# Designing an antibody Fv against Msed_0897

The target is Msed_0897, a small UPF0248 protein from Metallosphaera sedula.

Target sequence: MTIKDELNRILWTRRDLENYSVLIVDRFKGLVEIPFPRIERVDNTYIYLDDDTVIPIHRVMEIRMKGQVIWSRTANRR

The site runs along a helix from Lys4 to Thr13, which presents Trp12, through a loop bearing Arg14 and Arg15, and on to Leu17 and Glu18. It also takes in much of Pro37 to Asp43, including a strand at Glu40 to Val42.

Starting Fv: VH: EVQLVQSGAEVKKPGASVKVSCKASGYTFTQSFIHWVRQAPGQGLEWIGGIVTDSDEIKYRQKFQGRVTMTADTSTSTVYMELSSLRSEDTAVYYCARLKREIKGGTATFSVDVWGQGTLVTVSS VL: DVQVTQSPSSLSASVGDRVTITCRSSQSLLDSGIYSSLSWYLHKPGKAPQLLIYEISDRASGVPDRFSGSGSGTDFTLTISSLQPEDFATYYCMQDSALVLTFGQGTKVEIK

The two are predicted to dock like this:
Amino acid sequence: MTIKDELNRILWTRRDLENYSVLIVDRFKGLVEIPFPRIERVDNTYIYLDDDTVIPIHRVMEIRMKGQVIWSRTANRR
Amino acid sequence: EVQLVQSGAEVKKPGASVKVSCKASGYTFTQSFIHWVRQAPGQGLEWIGGIVTDSDEIKYRQKFQGRVTMTADTSTSTVYMELSSLRSEDTAVYYCARLKREIKGGTATFSVDVWGQGTLVTVSS
Amino acid sequence: DVQVTQSPSSLSASVGDRVTITCRSSQSLLDSGIYSSLSWYLHKPGKAPQLLIYEISDRASGVPDRFSGSGSGTDFTLTISSLQPEDFATYYCMQDSALVLTFGQGTKVEIK
Repeated sequence: MTIKDELNRILWTRRDLENYSVLIVDRFKGLVEIPFPRIERVDNTYIYLDDDTVIPIHRVMEIRMKGQVIWSRTANRR
Repeated sequence: EVQLVQSGAEVKKPGASVKVSCKASGYTFTQSFIHWVRQAPGQGLEWIGGIVTDSDEIKYRQKFQGRVTMTADTSTSTVYMELSSLRSEDTAVYYCARLKREIKGGTATFSVDVWGQGTLVTVSS
Repeated sequence: DVQVTQSPSSLSASVGDRVTITCRSSQSLLDSGIYSSLSWYLHKPGKAPQLLIYEISDRASGVPDRFSGSGSGTDFTLTISSLQPEDFATYYCMQDSALVLTFGQGTKVEIK
């Protein structure tokens, strides 16, 4: 399952968005955790946040639920 | 005002395909999931499937798998549903409908709140 | 697949009557693993369906307070406290289970 598929599954099939977050790589800040309620939409290439921040999907390293990793780029290969 | 405006009525022969359009207006097309629902004469409402407008994520009722294709064009705020290998039992009014997602206090709520006017598709020999 | 059954299939009523329509789902809305919700729609010939109630009991914008929804688990009710002339229509319940929509067969409310 692709990262886009997981993001959309959570956004469109879960009530408890506050329990989910993405872990992204930022060149200057290192790993940054972003809660799902901040995500407005996801297209094929980008995640769009509520403050107009745009994050390439390929920068997502993990999806977490209540701190537990439920998707990881290193665990998810072709 | 938020509206979904569908393409006009179609008459088709068995074995043909039909492509119905659904154009959103009065609001931003982004963050939308569009459902397709039909009603055959004398029957109730039947869900066909739906699509996330930004990412082409698609869900079809199993009955329609292999015969239905849904696409979205974000530049025109339009969703399309194509149904192939038409049969007489596919005669129905076809509706598009918007799934609204709202976040309050970190939780999501959903409602299918805005419907298109409907498109009559008639399949006859 | 989820099955949703409405009762009655039709009824006759007069203006001012209290009308109750029930909806039973084959699968509980209390499944914590996925989103699930129940809604009610009004449908008149030649018109698009109109959302009345979503999330079991929340009235949609512009819907009069004579419409109310209740229930939990597998059993749900739409109540019209005092039927008005514009309320003669077919009513549908709908269960949304993780983007899969299942409609009841409909309840036709006719003038007596």

Binder residues are marked VH or VL, and unmarked residues are the target's. Numbering is sequential along each chain. All structures and effects on binding here are computational predictions, not measurements.

## Trial 1

The interaction with the target is predicted to suffer when VH Phe33→Ile, VH Asp54→Arg and VH Glu57→Tyr are made in the starting Fv. VH Arg54 trades a salt bridge with target Arg41 for one with Asp43, VH Tyr57 leaves Asp5 for Asn8 and Arg9, and VH Ile33 still touches Trp12. Lost contacts elsewhere, including VH Leu99 against Trp12, may contribute, but no single replacement can be blamed.

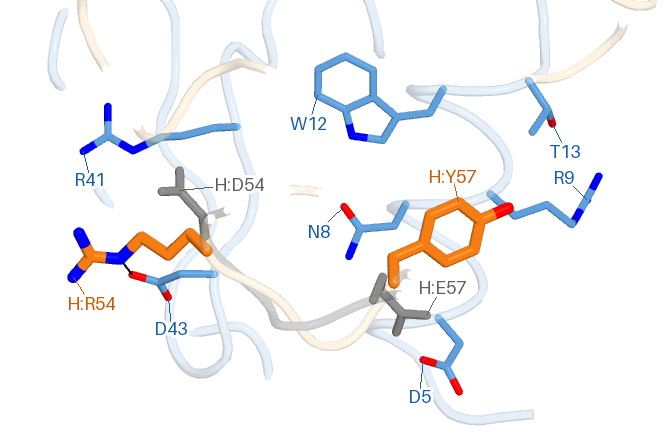
VH Glu57→Tyr and VH Asp54→Arg, with old side chains gray, new ones orange, and target residues including Asp5, Arg41 and Asp43 blue. The close-ups each come from a single predicted structure, whose polar contacts are dashed; some don't hold up in repeat predictions, and the text doesn't count them.

## Trial 2

The predicted affinity of the VL Leu30→Gln variant comes out about even with the running best. Neither side chain makes lasting contact with the target from this CDR-L1 position, which probably explains the tolerance. The starting Fv stays in place.

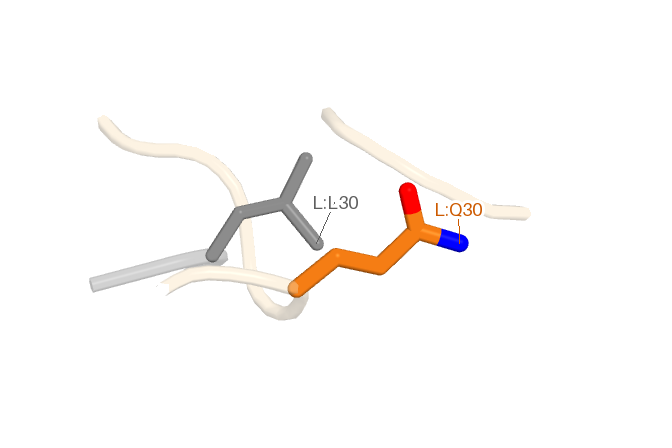
VL Leu30→Gln, with no target residue near enough to show.

## Trial 3

If you make VH Leu99→Gln, predicted binding goes down. The CDR-H3 leucine rests against target Trp12, whereas glutamine hardly reaches it, and the same loop loses contacts with Leu17. A polar amide is probably a poor neighbour for the indole ring here.

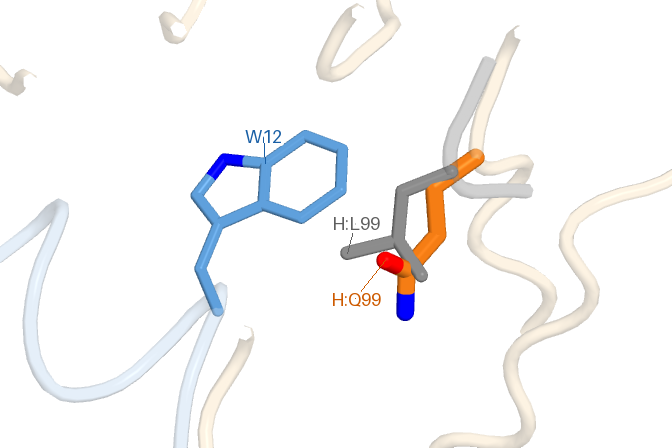
VH Leu99→Gln beside target Trp12.

## Trial 4

Once VH Val52→Glu and VH Phe110→Leu are made, the binder is expected to grip more loosely than the running best. Both positions still touch target Trp12, while VH Ala108 slips off Leu17. Either a charge beside the indole or the loss of an aromatic partner could be responsible.

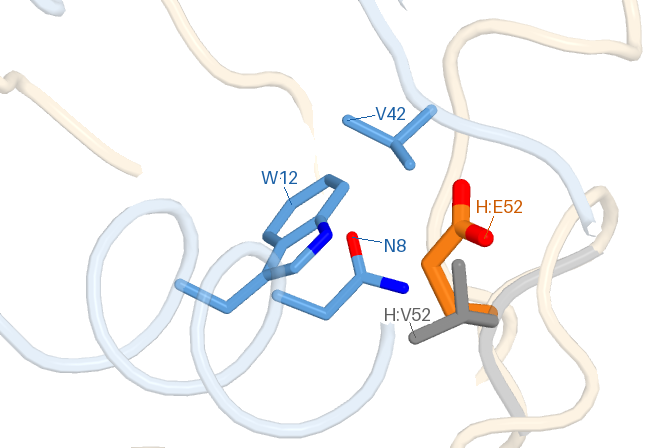
VH Val52→Glu with target Asn8, Trp12 and Val42.

## Trial 5

Together, VH Gln31→Asn, VH Asp54→Asn and VL Ser32→Asn boost predicted affinity. VH Asn31 stays against target Arg41 and adds a hydrogen bond to Trp12. VH Asn54 gives up the Arg41 salt bridge for backbone-mediated hydrogen bonds with Lys4 and Val42, and VL Asn32 gains one with Arg14. These bonds plausibly outweigh the lost charge pair, though the credit cannot be divided. All three replacements are carried forward.

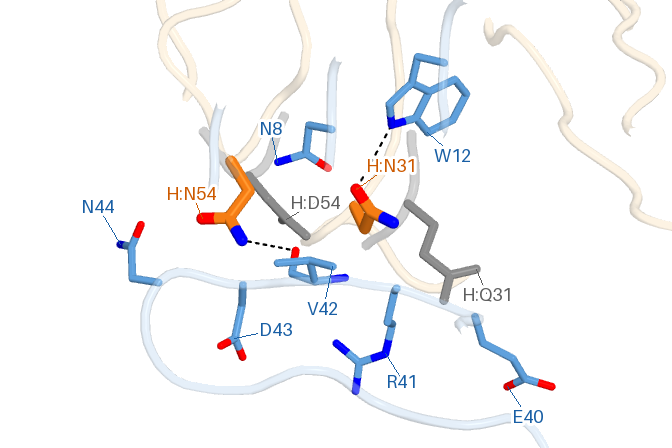
VH Asp54→Asn and VH Gln31→Asn near target Trp12, Arg41 and Val42, with the old binder laid onto the new pose.

## Trial 6

With VH Arg101→Gln, VL Ile34→Trp and VL Leu99→Met, the modelled interaction suffers. VH Gln101 bonds to the backbone of target Leu11 instead of Glu40. VL Trp34 settles against Thr13 and Arg14, and VL Met99 keeps the leucine's contacts. The added packing may not repay the loss of the Glu40 bond and of the recently gained bonds to Val42 and Arg14.

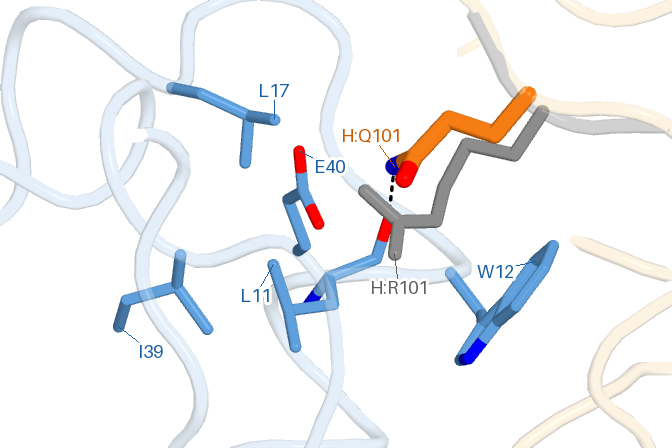
VH Arg101→Gln with target Leu11, Trp12 and Glu40.

## Trial 7

Set against the running best, the VH Glu57→Asp variant comes out roughly even in computed affinity. The CDR-H2 glutamate only grazes target Arg9, while aspartate forms a salt bridge with Lys4 and a hydrogen bond with Asn8. Repulsion from nearby Asp5 may cancel those gains, and the replacement is not kept.

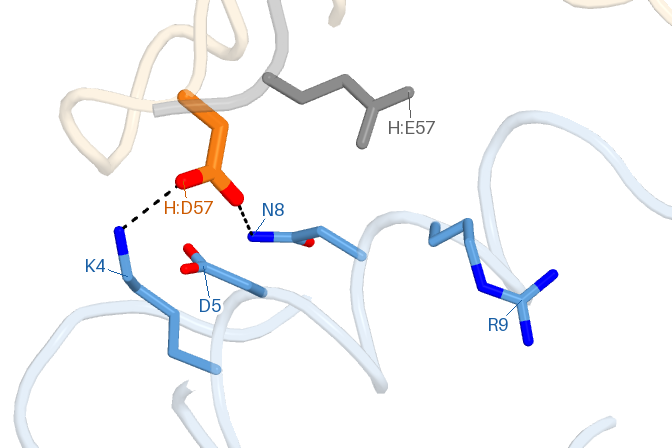
VH Glu57→Asp among target Lys4, Asp5, Asn8 and Arg9.

## Trial 8

If you make VH Val52→Asn, VH Ala108→Glu and VL Gly33→Tyr, predicted binding drops sharply. Beforehand, VH Val52 touches target Trp12, VH Ala108 touches Leu17, and both VH Ala108 and VL Gly33 pair with the Arg15 backbone. Such close approaches may leave little room for larger side chains, but the variant cannot be placed reliably on the target, so its contacts are unknown.

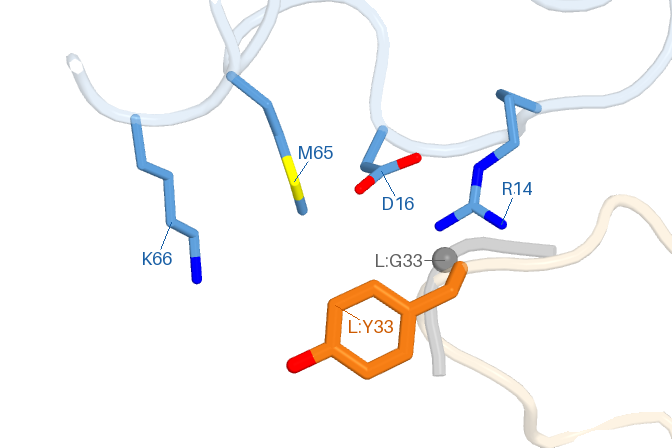
VL Gly33→Tyr with target Arg14, Asp16, Met65 and Lys66.

## Trial 9

Once VH Ala108→Asp is made, the binder is predicted to hold the target far more loosely. Aspartate keeps both the backbone bond with target Arg15 and the contact with Leu17, so the contacts alone do not explain so large a loss. A likely cost is burying a carboxylate beside a hydrophobic side chain, which could also apply to the glutamate in trial 8.

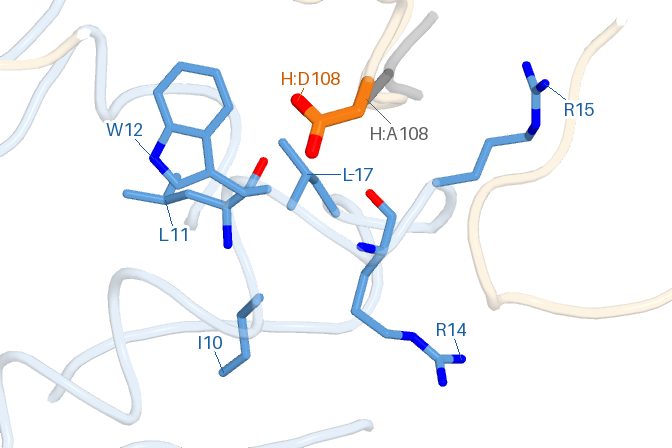
VH Ala108→Asp near target Trp12, Arg15 and Leu17.

## Trial 10

The VH Asn31→Glu replacement leaves predicted affinity about the same. This CDR-H1 position exchanges its hydrogen bond to target Trp12 for a salt bridge with Arg41, but also brings negative charge close to Glu40. Attraction and repulsion may offset each other on this mixed-charge strand, and the asparagine stays.

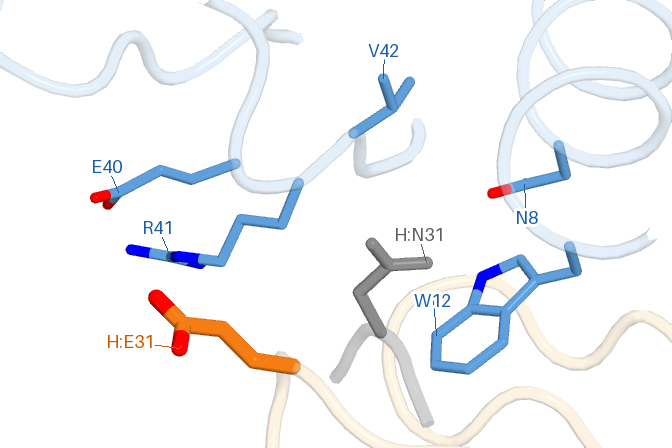
VH Asn31→Glu with target Trp12, Glu40 and Arg41.

## Trial 11

The computed interaction is essentially unaffected by VL Asn32→Asp and VL Ser36→Asn. Both CDR-L1 positions keep their hydrogen bonds, to target Arg14 and Arg15 respectively. Because these run through the binder's backbone, side-chain identity probably matters little. Neither replacement is kept.

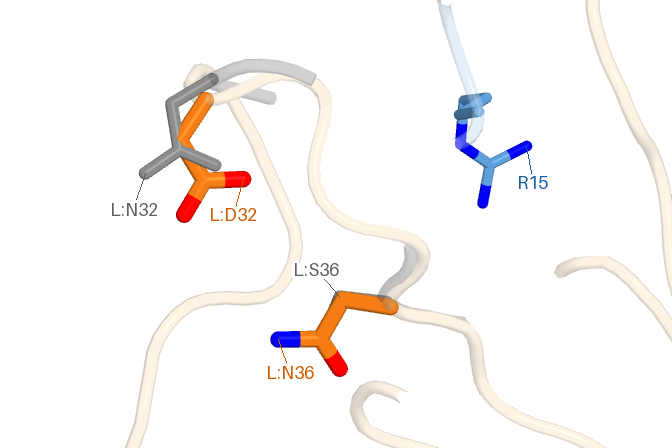
VL Asn32→Asp and VL Ser36→Asn with target Arg15.

## Trial 12

The variant with VH Arg101→Leu and VL Ile34→Ala comes out far behind the running best in predicted affinity. VH Leu101 still touches target Trp12 but loses Leu11 and the bond to the Glu40 backbone, and CDR-H3 also loses packing on Pro37 and Leu17. VL position 34 is marginal before and after. This suggests that arginine's reach and hydrogen bonding matter, although it is never replaced alone.

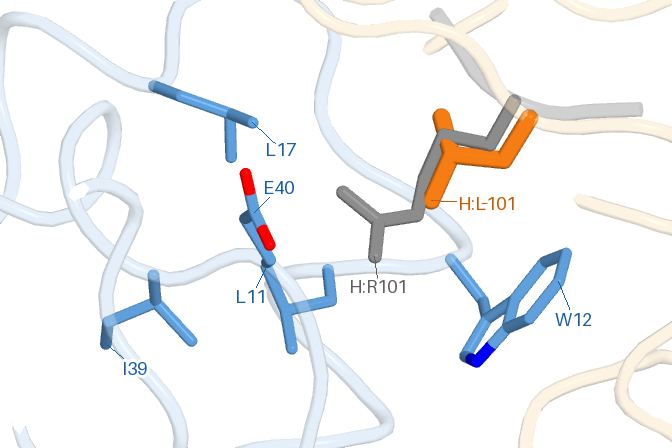
VH Arg101→Leu with target Leu11, Trp12 and Glu40.

## Trial 13

If you make VH Thr107→Gln and VL Leu30→Gln, predicted binding goes up slightly. VH Gln107 stays against target Arg15, and its longer side chain reaches Glu18 for a hydrogen bond. VL Gln30 has no stable contact and is neutral in trial 2, so the VH replacement is the likelier contributor. Both are carried forward.

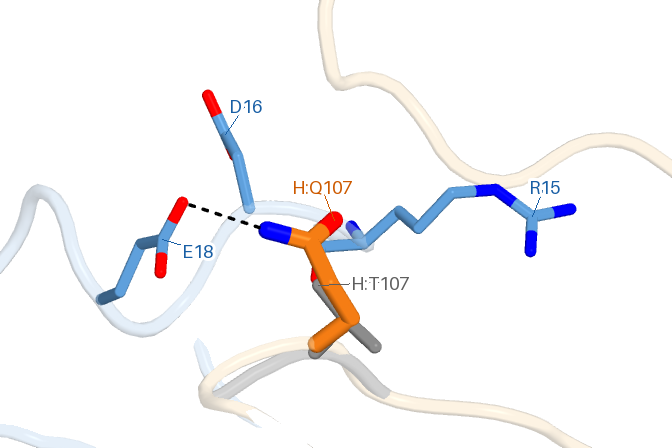
VH Thr107→Gln with target Arg15, Asp16 and Glu18.

## Trial 14

Once VH Glu57→Ile is made, the binder is expected to grip about as tightly as the running best. Isoleucine removes the like-charge pairing with target Asp5 and lies against Asn8 and Arg9. That repulsion apparently costs little, and the glutamate stays.

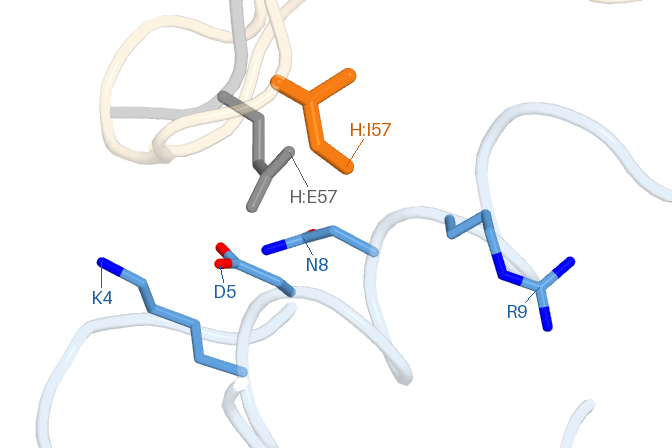
VH Glu57→Ile near target Asp5, Asn8 and Arg9.

## Trial 15

Combining VH Asn31→Gln, VH Glu57→Leu and VH Gln107→Thr leaves modelled affinity about level. VH Gln31 gains hydrogen bonds to target Asn8 and the Val42 backbone, VH Leu57 leaves Asp5 and reaches Trp12, and VH Thr107 loses the Glu18 bond. The effects may be small or may cancel, and none of the three is kept.

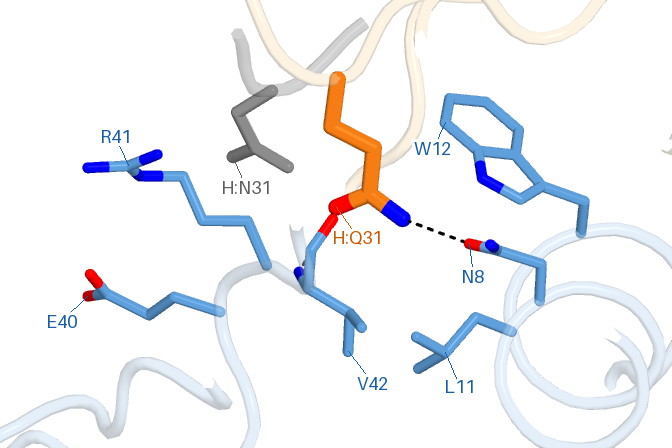
VH Asn31→Gln with target Asn8, Trp12, Arg41 and Val42.

## Trial 16

With VH Ser55→Gln, VH Leu99→Val and VH Thr109→Tyr, the predicted interaction is largely unaffected. VH Gln55 lets go of target Lys4, and VH position 109 still only brushes Arg15. VH Val99 draws back from Trp12 much as glutamine does in trial 3, hinting that staying nonpolar matters more there than close contact. The running best is unchanged.

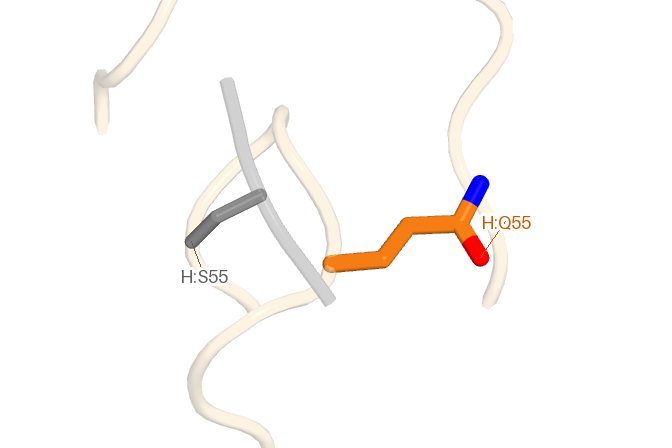
VH Ser55→Gln, with the old binder laid onto the new pose and no target residue near enough to show.

## Trial 17

The computed affinity of the VH Ile103→Phe variant comes out behind the running best. Isoleucine touches target Pro37, and the larger ring adds Leu17 and Glu18. However, VH Gly106 loses its backbone hydrogen bonds with those same residues, suggesting that the bulk displaces this part of CDR-H3.

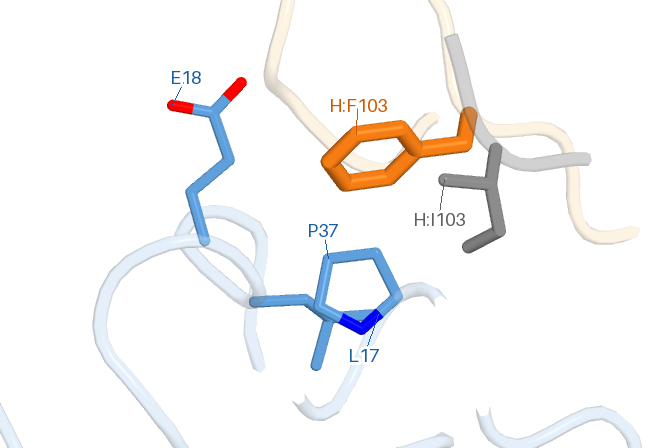
VH Ile103→Phe with target Leu17, Glu18 and Pro37.

## Trial 18

If you make VH Phe33→Met, VH Glu57→Leu and VL Ala98→Gly, predicted binding stays put. VH Met33 keeps the contact with target Trp12 and VH Leu57 adds one, while VL Gly98 loses most of its contact with Thr13. VH position 33 seems not to require an aromatic ring. The set is not carried forward.

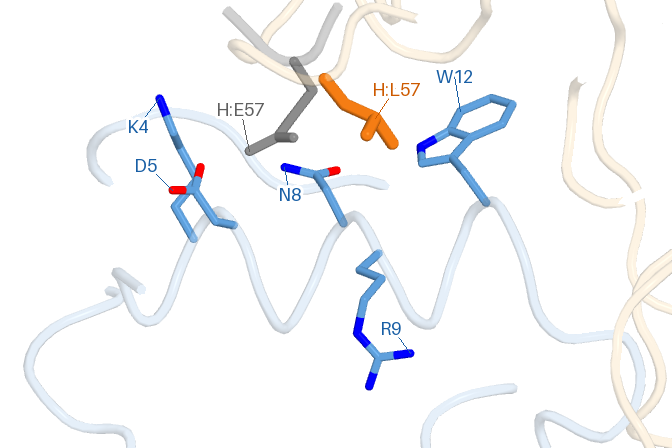
VH Glu57→Leu near target Asp5, Asn8 and Trp12.

## Trial 19

Once VH Phe33→Ala is made, the binder is predicted to grip more tightly than the running best. Alanine still touches target Trp12, VH Val52 now joins it, and VH Ser55 meets Asn8, although VH Gly106 loses its bond with Leu17. The small side chain may let CDR-H2 settle closer to the helix. The replacement is kept.

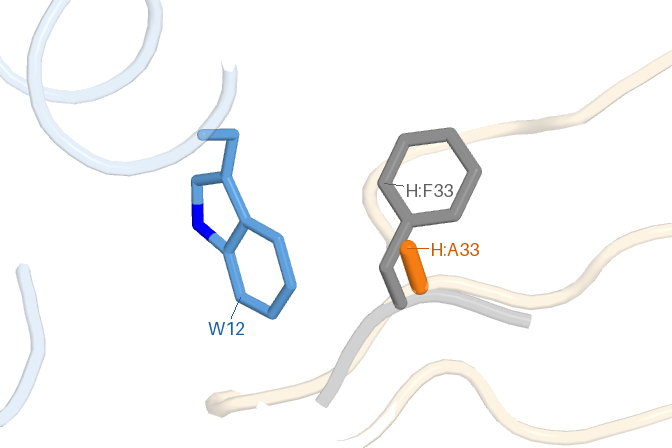
VH Phe33→Ala beside target Trp12.

## The best design

The trial 19 variant is the best overall, with predicted binding far better than the start. It carries VH Gln31→Asn, Phe33→Ala, Asp54→Asn and Thr107→Gln, together with VL Leu30→Gln and Ser32→Asn.

Final Fv: VH: EVQLVQSGAEVKKPGASVKVSCKASGYTFTNSAIHWVRQAPGQGLEWIGGIVTNSDEIKYRQKFQGRVTMTADTSTSTVYMELSSLRSEDTAVYYCARLKREIKGGQATFSVDVWGQGTLVTVSS VL: DVQVTQSPSSLSASVGDRVTITCRSSQSLQDNGIYSSLSWYLHKPGKAPQLLIYEISDRASGVPDRFSGSGSGTDFTLTISSLQPEDFATYYCMQDSALVLTFGQGTKVEIK

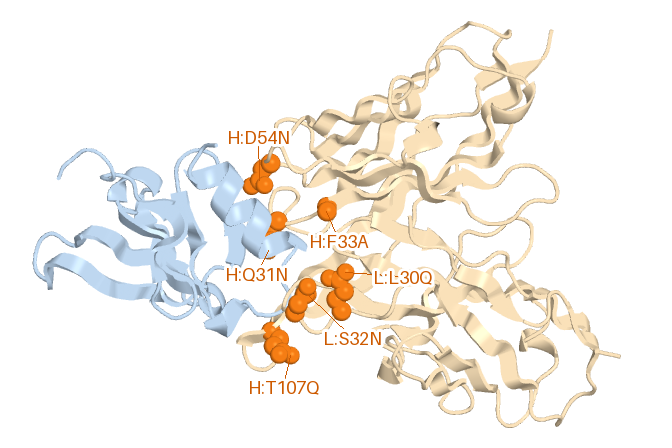
The final complex, with the target pale blue, the binder pale orange, and side chains that differ from the start as orange spheres.

## What this target wants from a binder

The predictions favor a largely nonpolar cradle around target Trp12: a small residue at VH 33 and hydrophobic ones at VH 52, 99 and 110. Beside it they favor VH Arg101, which spans Leu11, Trp12 and the Glu40 backbone. Neutral amides at VH 31 and 54 suit the mixed-charge strand, although their benefit appears only as part of a set.

From target Thr13 to Glu18, the modelled interface relies on backbone hydrogen bonds from VH Gly106, VH Ala108 and CDR-L1, with VL Glu55 forming a salt bridge to Arg15. VH 57, by contrast, tolerates both acidic and aliphatic side chains.

The predictions argue against an acid at VH 108, a polar amide at VH 99 and a bulky ring at VH 103, and less directly against replacing VH Arg101. Extra packing appears to be a poor trade when it costs the backbone pairing of CDR-H3.